Editing a minibinder against a bacterial histidine kinase

The target is a bacterial histidine kinase, possibly just one domain of it: MPRISDKVATAVYRITQESLTNVARHSGASRVDVFLRADDGALLLTVEDDGRGFDPDRLGESGGLGVIGMRERASLIGGTLSIGSRPGGGVRIDLNVPLDVAQGEPA

The starting minibinder is: QNEEEEEEEEEEEEEEERRRGRILIITIRIEFDKKDGDEDELEVKIIFEMMLDGKKKVKVIFSIPIKPDDPEKIVKFLTKLLEKLLRLQ

Co-folded model of the target and the binder:
């Protein structure tokens, strides 16, 4: 098993829980897929549903989904959270957490 | 203590030594289906799969009827299981 710190495990757990709760409470989805891959260099988490989604161009449409809080949790562990959606196209959340402290710099 | 068990144990030990750069993959698919003629129940199919270093370690497929107010219990169970896997490793 890759080594995962307690802070990373907690953030992944809470982001996954919030994402799945959004699906259960808000999405009307018929399907949710959760994908996690972890190795010594990174942890990747994807949660994707086929529900009603939201319009990312409208101010505040993602406000009830806890996206700001999830981004803050991702940032605290050195990760990046991306969220994608469109009306009728579900919601997809991607978390990328580098686990190697020696990260490459942008070229 | 038969010879087949001993050979399998040796192979398992060699694979554990090769696991220093381990790769964990977990997939969970949750499908919700409204049962015909029953407004108070959903059928939930869950496919859980865990792979470690390219080997399938767990695959579970099950379906259960759930009332509309129960989906959060499944969410809590699945996320707690995920947390335990991440911390115990």
């Amino acid at each position: 098993m890759p080594r995962i710190s307690d802070k990373v495990a907690t953030a992944v757990y809470r982001i996954t829980q919030e994402s799945l709760t959004n699906v259960a409470r808000h999405s009307g989805a018929s399907r949710v897929d959760v994908f996690l891959r972890a190795d010594d260099g990174a942890l990747l988490l994807t949660v994707e549903d086929d529900g009603r989604g939201f319009d990312p161009d409208r101010l505040g449409e993602s406000g009830g989904l806890g996206v700001i809080g999830m981004r803050e949790r991702a940032s605290l562990i050195g990760g990046t959270l991306s969220i994608g959606s469109r009306p009728g196209g579900g919601v997809r959340i991607d978390l990328n957490v580098p686990l190697d402290v020696a990260q490459g710099e942008p070229a | 203590q038969n010879e087949e068990e001993e050979e399998e144990e040796e192979e398992e030990e060699e694979e554990e030594e090769r696991r220093r750069g381990r790769i964990l993959i977990i997939t969970i698919r949750i499908e919700f289906d409204k049962k015909d003629g029953d407004e108070d129940e959903l059928e939930v199919k869950i496919i859980f799969e865990m792979m470690l270093d390219g080997k399938k370690k767990v695959k579970v497929i099950f379906s259960i009827p759930i009332k509309p107010d129960d989906p959060e219990k499944i969410v809590k169970f699945l996320t707690k299981l995920l947390e335990k896997l991440l911390r115990l490793q």

All structures and binding effects described here are computed predictions, and nothing has been measured.

1. The first mutant makes one edit, K76D, to the starting design, which serves as the incumbent. K76 sits in the binder's second helix and only grazes target Q17. Predicted binding is essentially unchanged, so the edit is not kept. The aspartate also just brushes Q17, which suggests that this position is too peripheral for its charge to matter much.

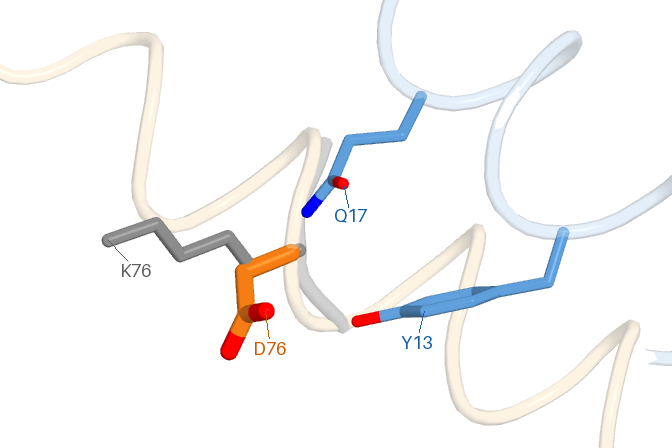
K76D beside target Y13 and Q17, with the old side chain in gray, the new one in orange and target residues in blue. Dashes in these pictures mark polar contacts in a single prediction; the discussion ignores those that don't recur across predictions.

2. This mutant combines I23S, F32M and E72F. Loop residue I23 rests on target R37, F32 in the first strand lies against target S30 and shares a backbone hydrogen bond with it, and E72 in the second helix forms a salt bridge with target R25. The mutant is predicted to bind more tightly and becomes the incumbent. S23 makes only glancing contacts, M32 keeps the backbone bond and also reaches target R31, and F72 lies against target T21 and A24. A flexible methionine and a ring covering the small alanine may both improve packing, but no single edit can be credited.

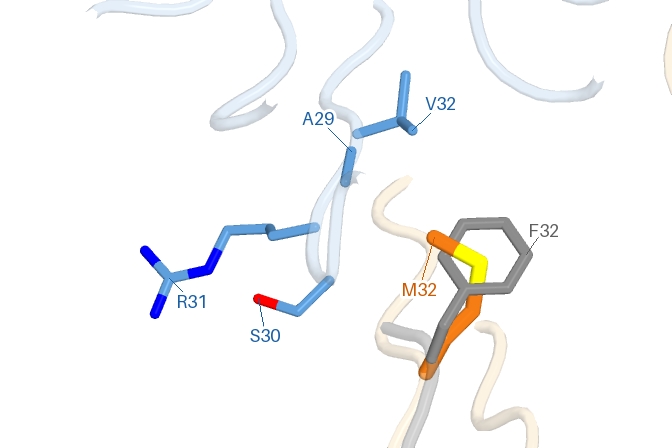
F32M with target A29, S30, R31 and V32.

3. The edits are R22N, I28N and L82M. Loop residue R22 touches target M1 and P2 and pairs with D40, near the like-charged R3. I28 in the first strand meets target V34 through both backbone and side chain, and L82 in the second helix leans on target T16. Predicted binding is far weaker, and the incumbent stays. No reliable bound arrangement emerges, so there are no new contacts to inspect. A polar asparagine in a nonpolar strand position is one plausible cause, though the other edits may contribute.

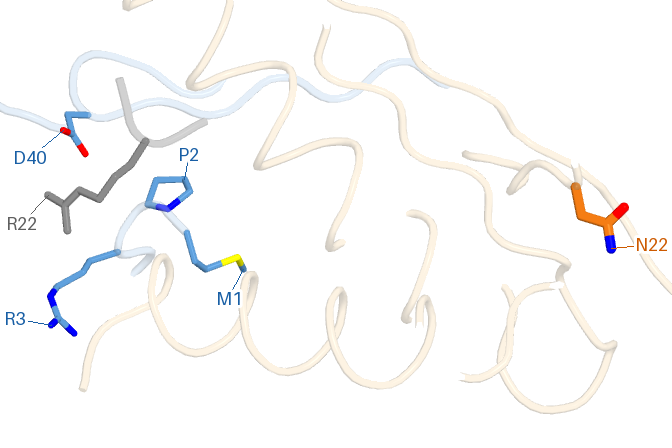
R22N, with the mutant laid onto the earlier design's pose, near target M1, P2, R3 and D40.

4. Next come R22K, I28L and R87Y. Binder R22 and I28 have the contacts just described, while R87 in the second helix forms a salt bridge with target D6, touches A9 and hydrogen bonds to T10. This mutant is predicted to bind more weakly and is dropped. K22 retains only target M1, L28 keeps the V34 contacts, and Y87 lies on D6 and A9 while still bonding to T10. Losing the salt bridges to target D40 and D6 is a likely cost.

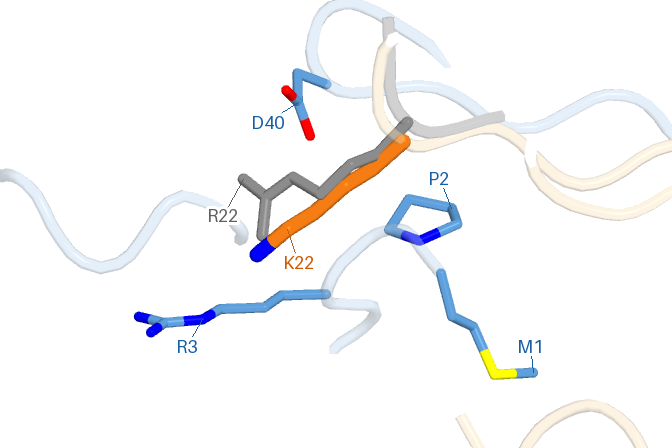
R22K with target M1, P2, R3 and D40.

5. I26M changes a first-strand residue that packs against target L36 and hydrogen bonds to its backbone. Predicted binding is weaker, so isoleucine stays. M26 keeps both interactions, but its neighbors rearrange: the backbone bond to target A38 passes from binder L24 to S23, and binder I25 leaves target F35. Beta-branched isoleucine favors an extended backbone and probably holds this stretch in place better than methionine.

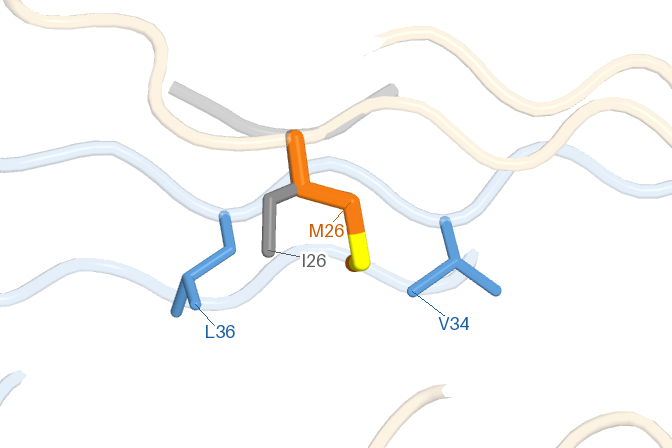
I26M with target V34 and L36.

6. P71V replaces a proline early in the second helix that sits against target A24. The mutant is predicted to bind far more tightly and takes over as the incumbent. V71 itself hardly reaches A24. Elsewhere, binder K80, E83 and L86 gain contacts with target Y13, A9 and L43, respectively, while some packing on target M1, P2 and V34 disappears. The local contacts do not explain so large a gain. Removing proline's backbone constraint may let the whole helix settle differently.

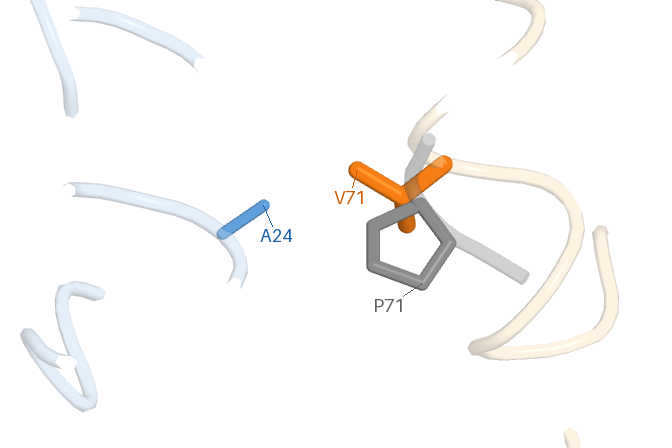
P71V with target A24.

7. This mutant carries R19K, F72N and R87G. R19 in the first helix has no lasting target contact, F72 now covers target A24 and R25, and R87 engages target D6, A9 and T10. Predicted binding is weaker, and the edits are discarded. Neither K19 nor G87 holds on to the target, and N72 only skims R25. Lost aromatic packing and lost polar bonds could each matter, and glycine may also loosen the helix.

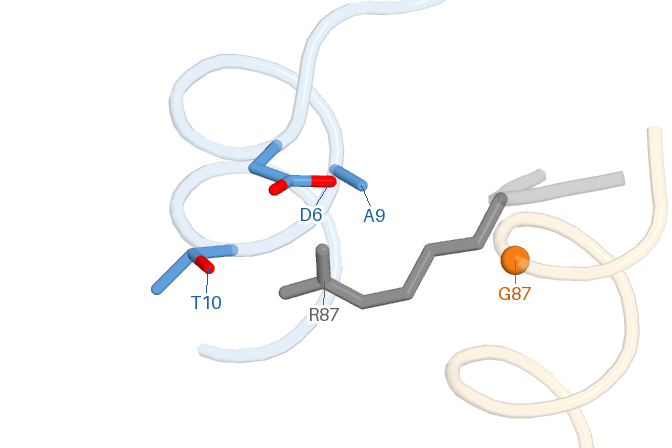
R87G with target D6, A9 and T10.

8. R19Y, R29L and L82T are made together. R19 has no stable partner on the target, R29 in the first strand lies along target R31 and pairs with D33, and L82 touches target T16. The mutant is predicted to bind far more weakly, leaving the incumbent in place. It cannot be placed on the target with confidence. Leucine cannot replace the salt bridge, and threonine is smaller than leucine and less suited to a helix, but both explanations are conjecture.

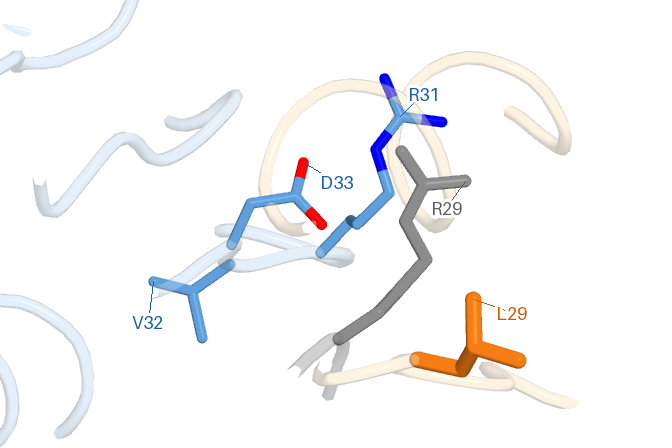
R29L, with the mutant laid onto the earlier design's pose, near target R31, V32 and D33.

9. F72E, T79E and R87N all fall in the second helix. F72 covers target A24 and R25, T79 nestles among target Y13, T16 and Q17, and R87 holds target D6, A9 and T10. Predicted binding is far weaker, and nothing is kept. E72 and N87 make no persistent contact, while E79 still touches Y13 and Q17, gains a hydrogen bond to Q17 and loses T16. The helix probably suffers from losing its grip at both ends while taking a longer, charged residue in the middle.

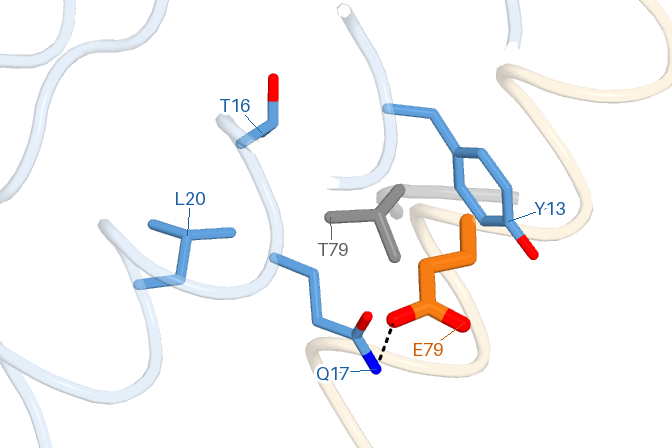
T79E with target Y13, T16, Q17 and L20.

10. Here the edits are L24Y, V75W and Q89D. L24 in the first strand shares a backbone bond with target A38, V75 in the second helix contacts target Q17 and L20, and terminal Q89 hydrogen bonds to target R3 and touches I4. The mutant is predicted to bind far more weakly and is set aside. Y24 keeps the backbone bond, W75 lies on target L20 and A24 and bonds to the L20 backbone, and D89 scarcely reaches R3. Binder T27, M32 and K80 all lose packing, so the bulky tryptophan may be shifting the binder, although its effect is not isolated.

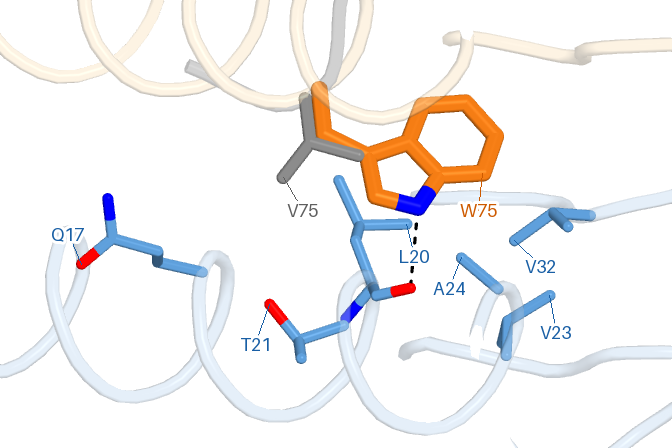
V75W with target Q17, L20, T21, V23, A24 and V32.

11. This mutant brings in E83I, R87K and Q89F. E83 in the second helix lies on target A9 and Y13, R87 engages target D6, A9 and T10, and Q89 meets target R3 and I4. Predicted binding is about the same, so the incumbent remains. I83 contacts target V12 and Y13, K87 keeps only A9, and F89 rests on R3 and A38. New nonpolar packing may offset the missing polar bonds.

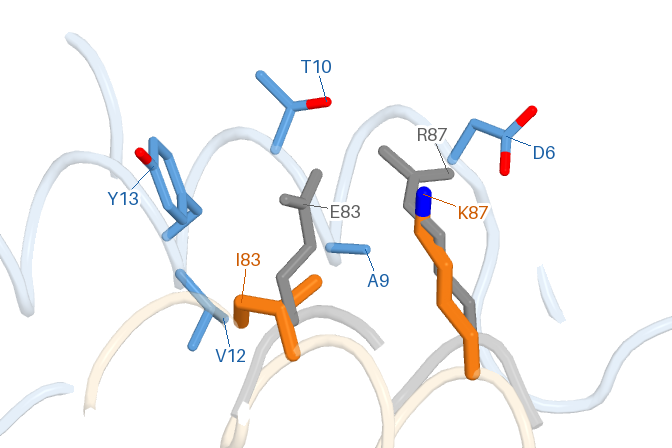
R87K and E83I with target D6, A9, T10, V12 and Y13.

12. The edits are K57I, F72E and Q89F. K57 in the third strand has no regular target contact, F72 covers target A24 and R25, and Q89 meets target R3 and I4. The mutant is predicted to bind about as tightly as the incumbent and is not adopted. I57 stays out of the interface, E72 restores the salt bridge to target R25, and F89 touches A38. In this combination, at least, a paired glutamate seems a workable alternative to phenylalanine at binder position 72.

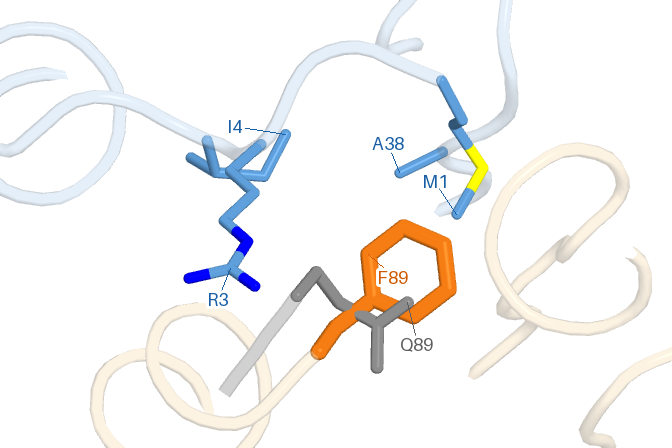
Q89F with target M1, R3, I4 and A38.

13. L24R alters the first-strand residue whose backbone bonds to target A38. Predicted binding is weaker, and leucine is retained. R24 preserves that bond and adds contact with target M1, but binder M32, K80 and E83 lose their packing on target R31, Y13 and A9, respectively. A long, charged side chain here may nudge the binder enough to loosen distant contacts.

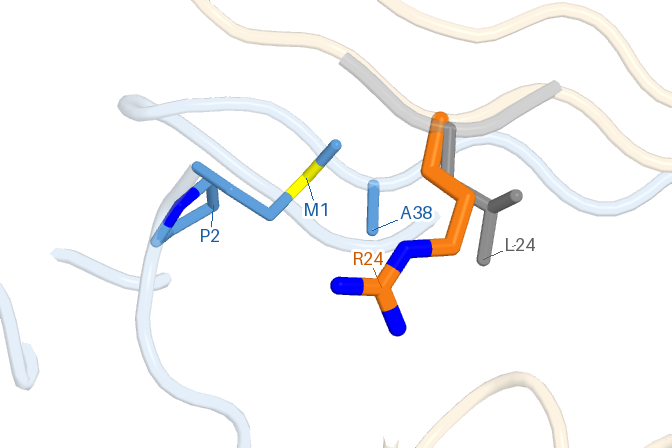
L24R with target M1, P2 and A38.

14. I28V, K80R and E83R come together. I28 shares a backbone bond with target V34, and in the second helix K80 touches target Y13 and E83 touches target A9 and Y13. Predicted binding hardly moves, and the incumbent stands. V28 keeps the bond, R80 only brushes Y13, and R83 packs as the glutamate does, although binder R87 loses its packing and its bond to target T10. Valine preserves beta branching, and position 83 appears to depend little on charge.

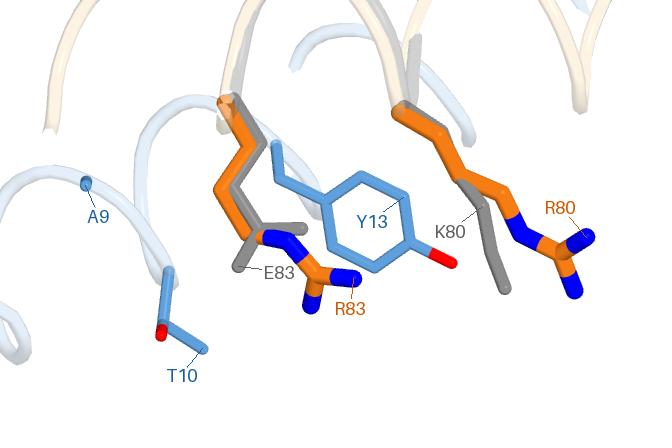
E83R and K80R with target A9, T10 and Y13.

15. This mutant combines P65L, K76D and Q89F. P65 in the third strand has no stable target contact, K76 grazes target Q17, and Q89 meets target R3 and I4. It is predicted to bind more tightly and becomes the incumbent. L65 remains outside the interface, D76 skims target Y13 and Q17, and F89 lies on target R3 and A38 with a backbone hydrogen bond to R3. Binder R19 and R22 also gain contacts with target R3. K76D is neutral alone in the starting design, and Q89F appears in two neutral mutants, so relief of a strand proline is a tempting explanation, but the edits may act jointly.

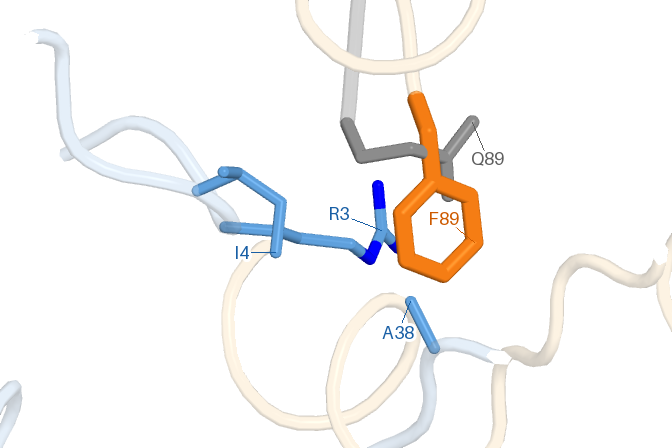
Q89F with target R3, I4 and A38.

16. The edits are R20H, L24E and R29Q. R20 in the first helix just reaches target D40, L24 bonds to the backbone of target A38, and R29 lies on target R31 and pairs with D33. Predicted binding is far weaker, and the mutant is dropped. All three new residues make only faint contacts. Backbone bonds to target A38 and L36 now come from binder S23 and I25, which suggests that the strand pairing has slipped. Both a charge at position 24 and the lost salt bridge could promote this.

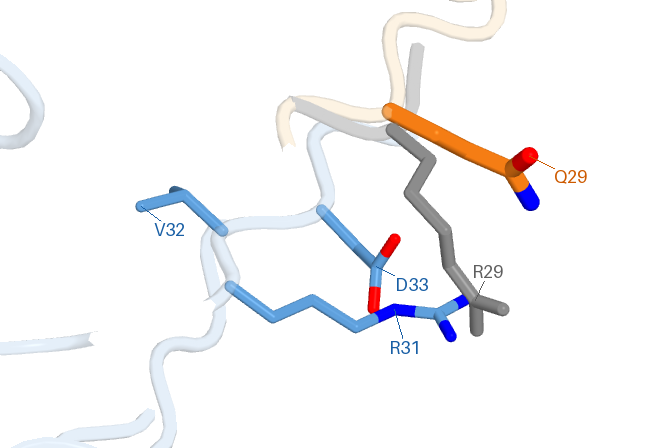
R29Q with target R31, V32 and D33.

17. R19W replaces a first-helix arginine that now hydrogen bonds to target M1 and R3 and lies against R3 despite their like charges. Predicted binding is much the same, so arginine stays. W19 makes no sustained contact, and binder F89 loses its hydrogen bond to target R3. These edge interactions seem to be worth little overall, perhaps because charge repulsion offsets them.

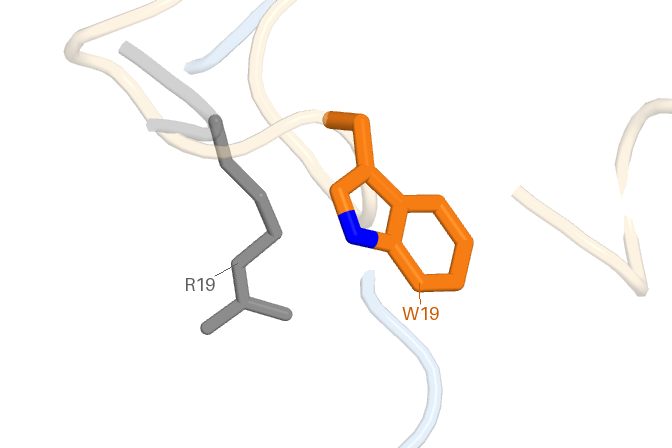
R19W, with the old binder laid onto the new pose and no target residue close enough to draw.

18. V75I, K80S and L88A lie in the second helix. V75 touches target L20, K80 touches target Y13, and L88 has no consistent target partner. The mutant is predicted to bind about as tightly, and the incumbent is kept. I75 reaches target Q17 as well as L20, S80 nearly loses Y13, A88 stays clear, and binder D76 gains a hydrogen bond to Q17. Small gains and losses may cancel.

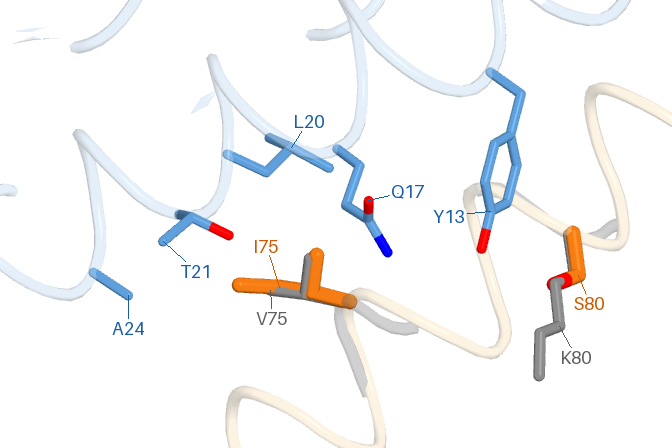
V75I and K80S with target Y13, Q17, L20, T21 and A24.

The best design is mutant 15, which is predicted to bind far more tightly than the start. It carries I23S, F32M, P65L, P71V, E72F, K76D and Q89F: QNEEEEEEEEEEEEEEERRRGRSLIITIRIEMDKKDGDEDELEVKIIFEMMLDGKKKVKVIFSILIKPDDVFKIVDFLTKLLEKLLRLF

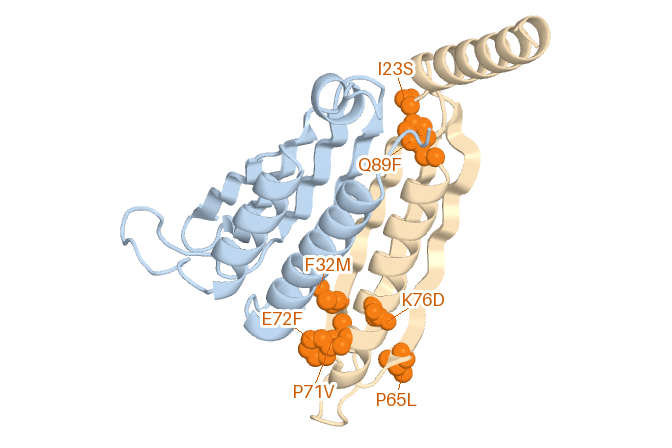
The final complex, with the target in pale blue, the binder in pale orange and side chains that differ from the start as orange spheres.

The predictions favor a binder that pairs a strand with the target's strand and lays a helix along its helix. Binder positions 24, 26, 28, 30 and 32 supply backbone bonds to target A38, L36, V34, V32 and S30. The favored side chains are leucine at 24, isoleucine at 26, isoleucine or valine at 28, and arginine at 29 to pair with target D33. Arginine at 24 and methionine at 26 each weaken predicted binding even though their own backbone bonds survive.

On the binder's helix, valine in place of proline at 71 is the clearest single gain. The predictions also favor valine or isoleucine at 75 against target L20, compact T79 and nonpolar L82 around target T16, and a positive residue at 87, where arginine pairs with target D6. Binder L86, never edited, fills a nonpolar patch formed by target I4, A9, V12 and L43. Position 72 can use either aromatic packing or a salt bridge, and positions 76, 80 and 83 tolerate varied side chains. Asparagine at 28, a neutral residue at 29, tryptophan at 75, glutamate at 79 and replacement of L82 all accompany far weaker predicted binding and are best avoided, although each is seen only alongside other edits.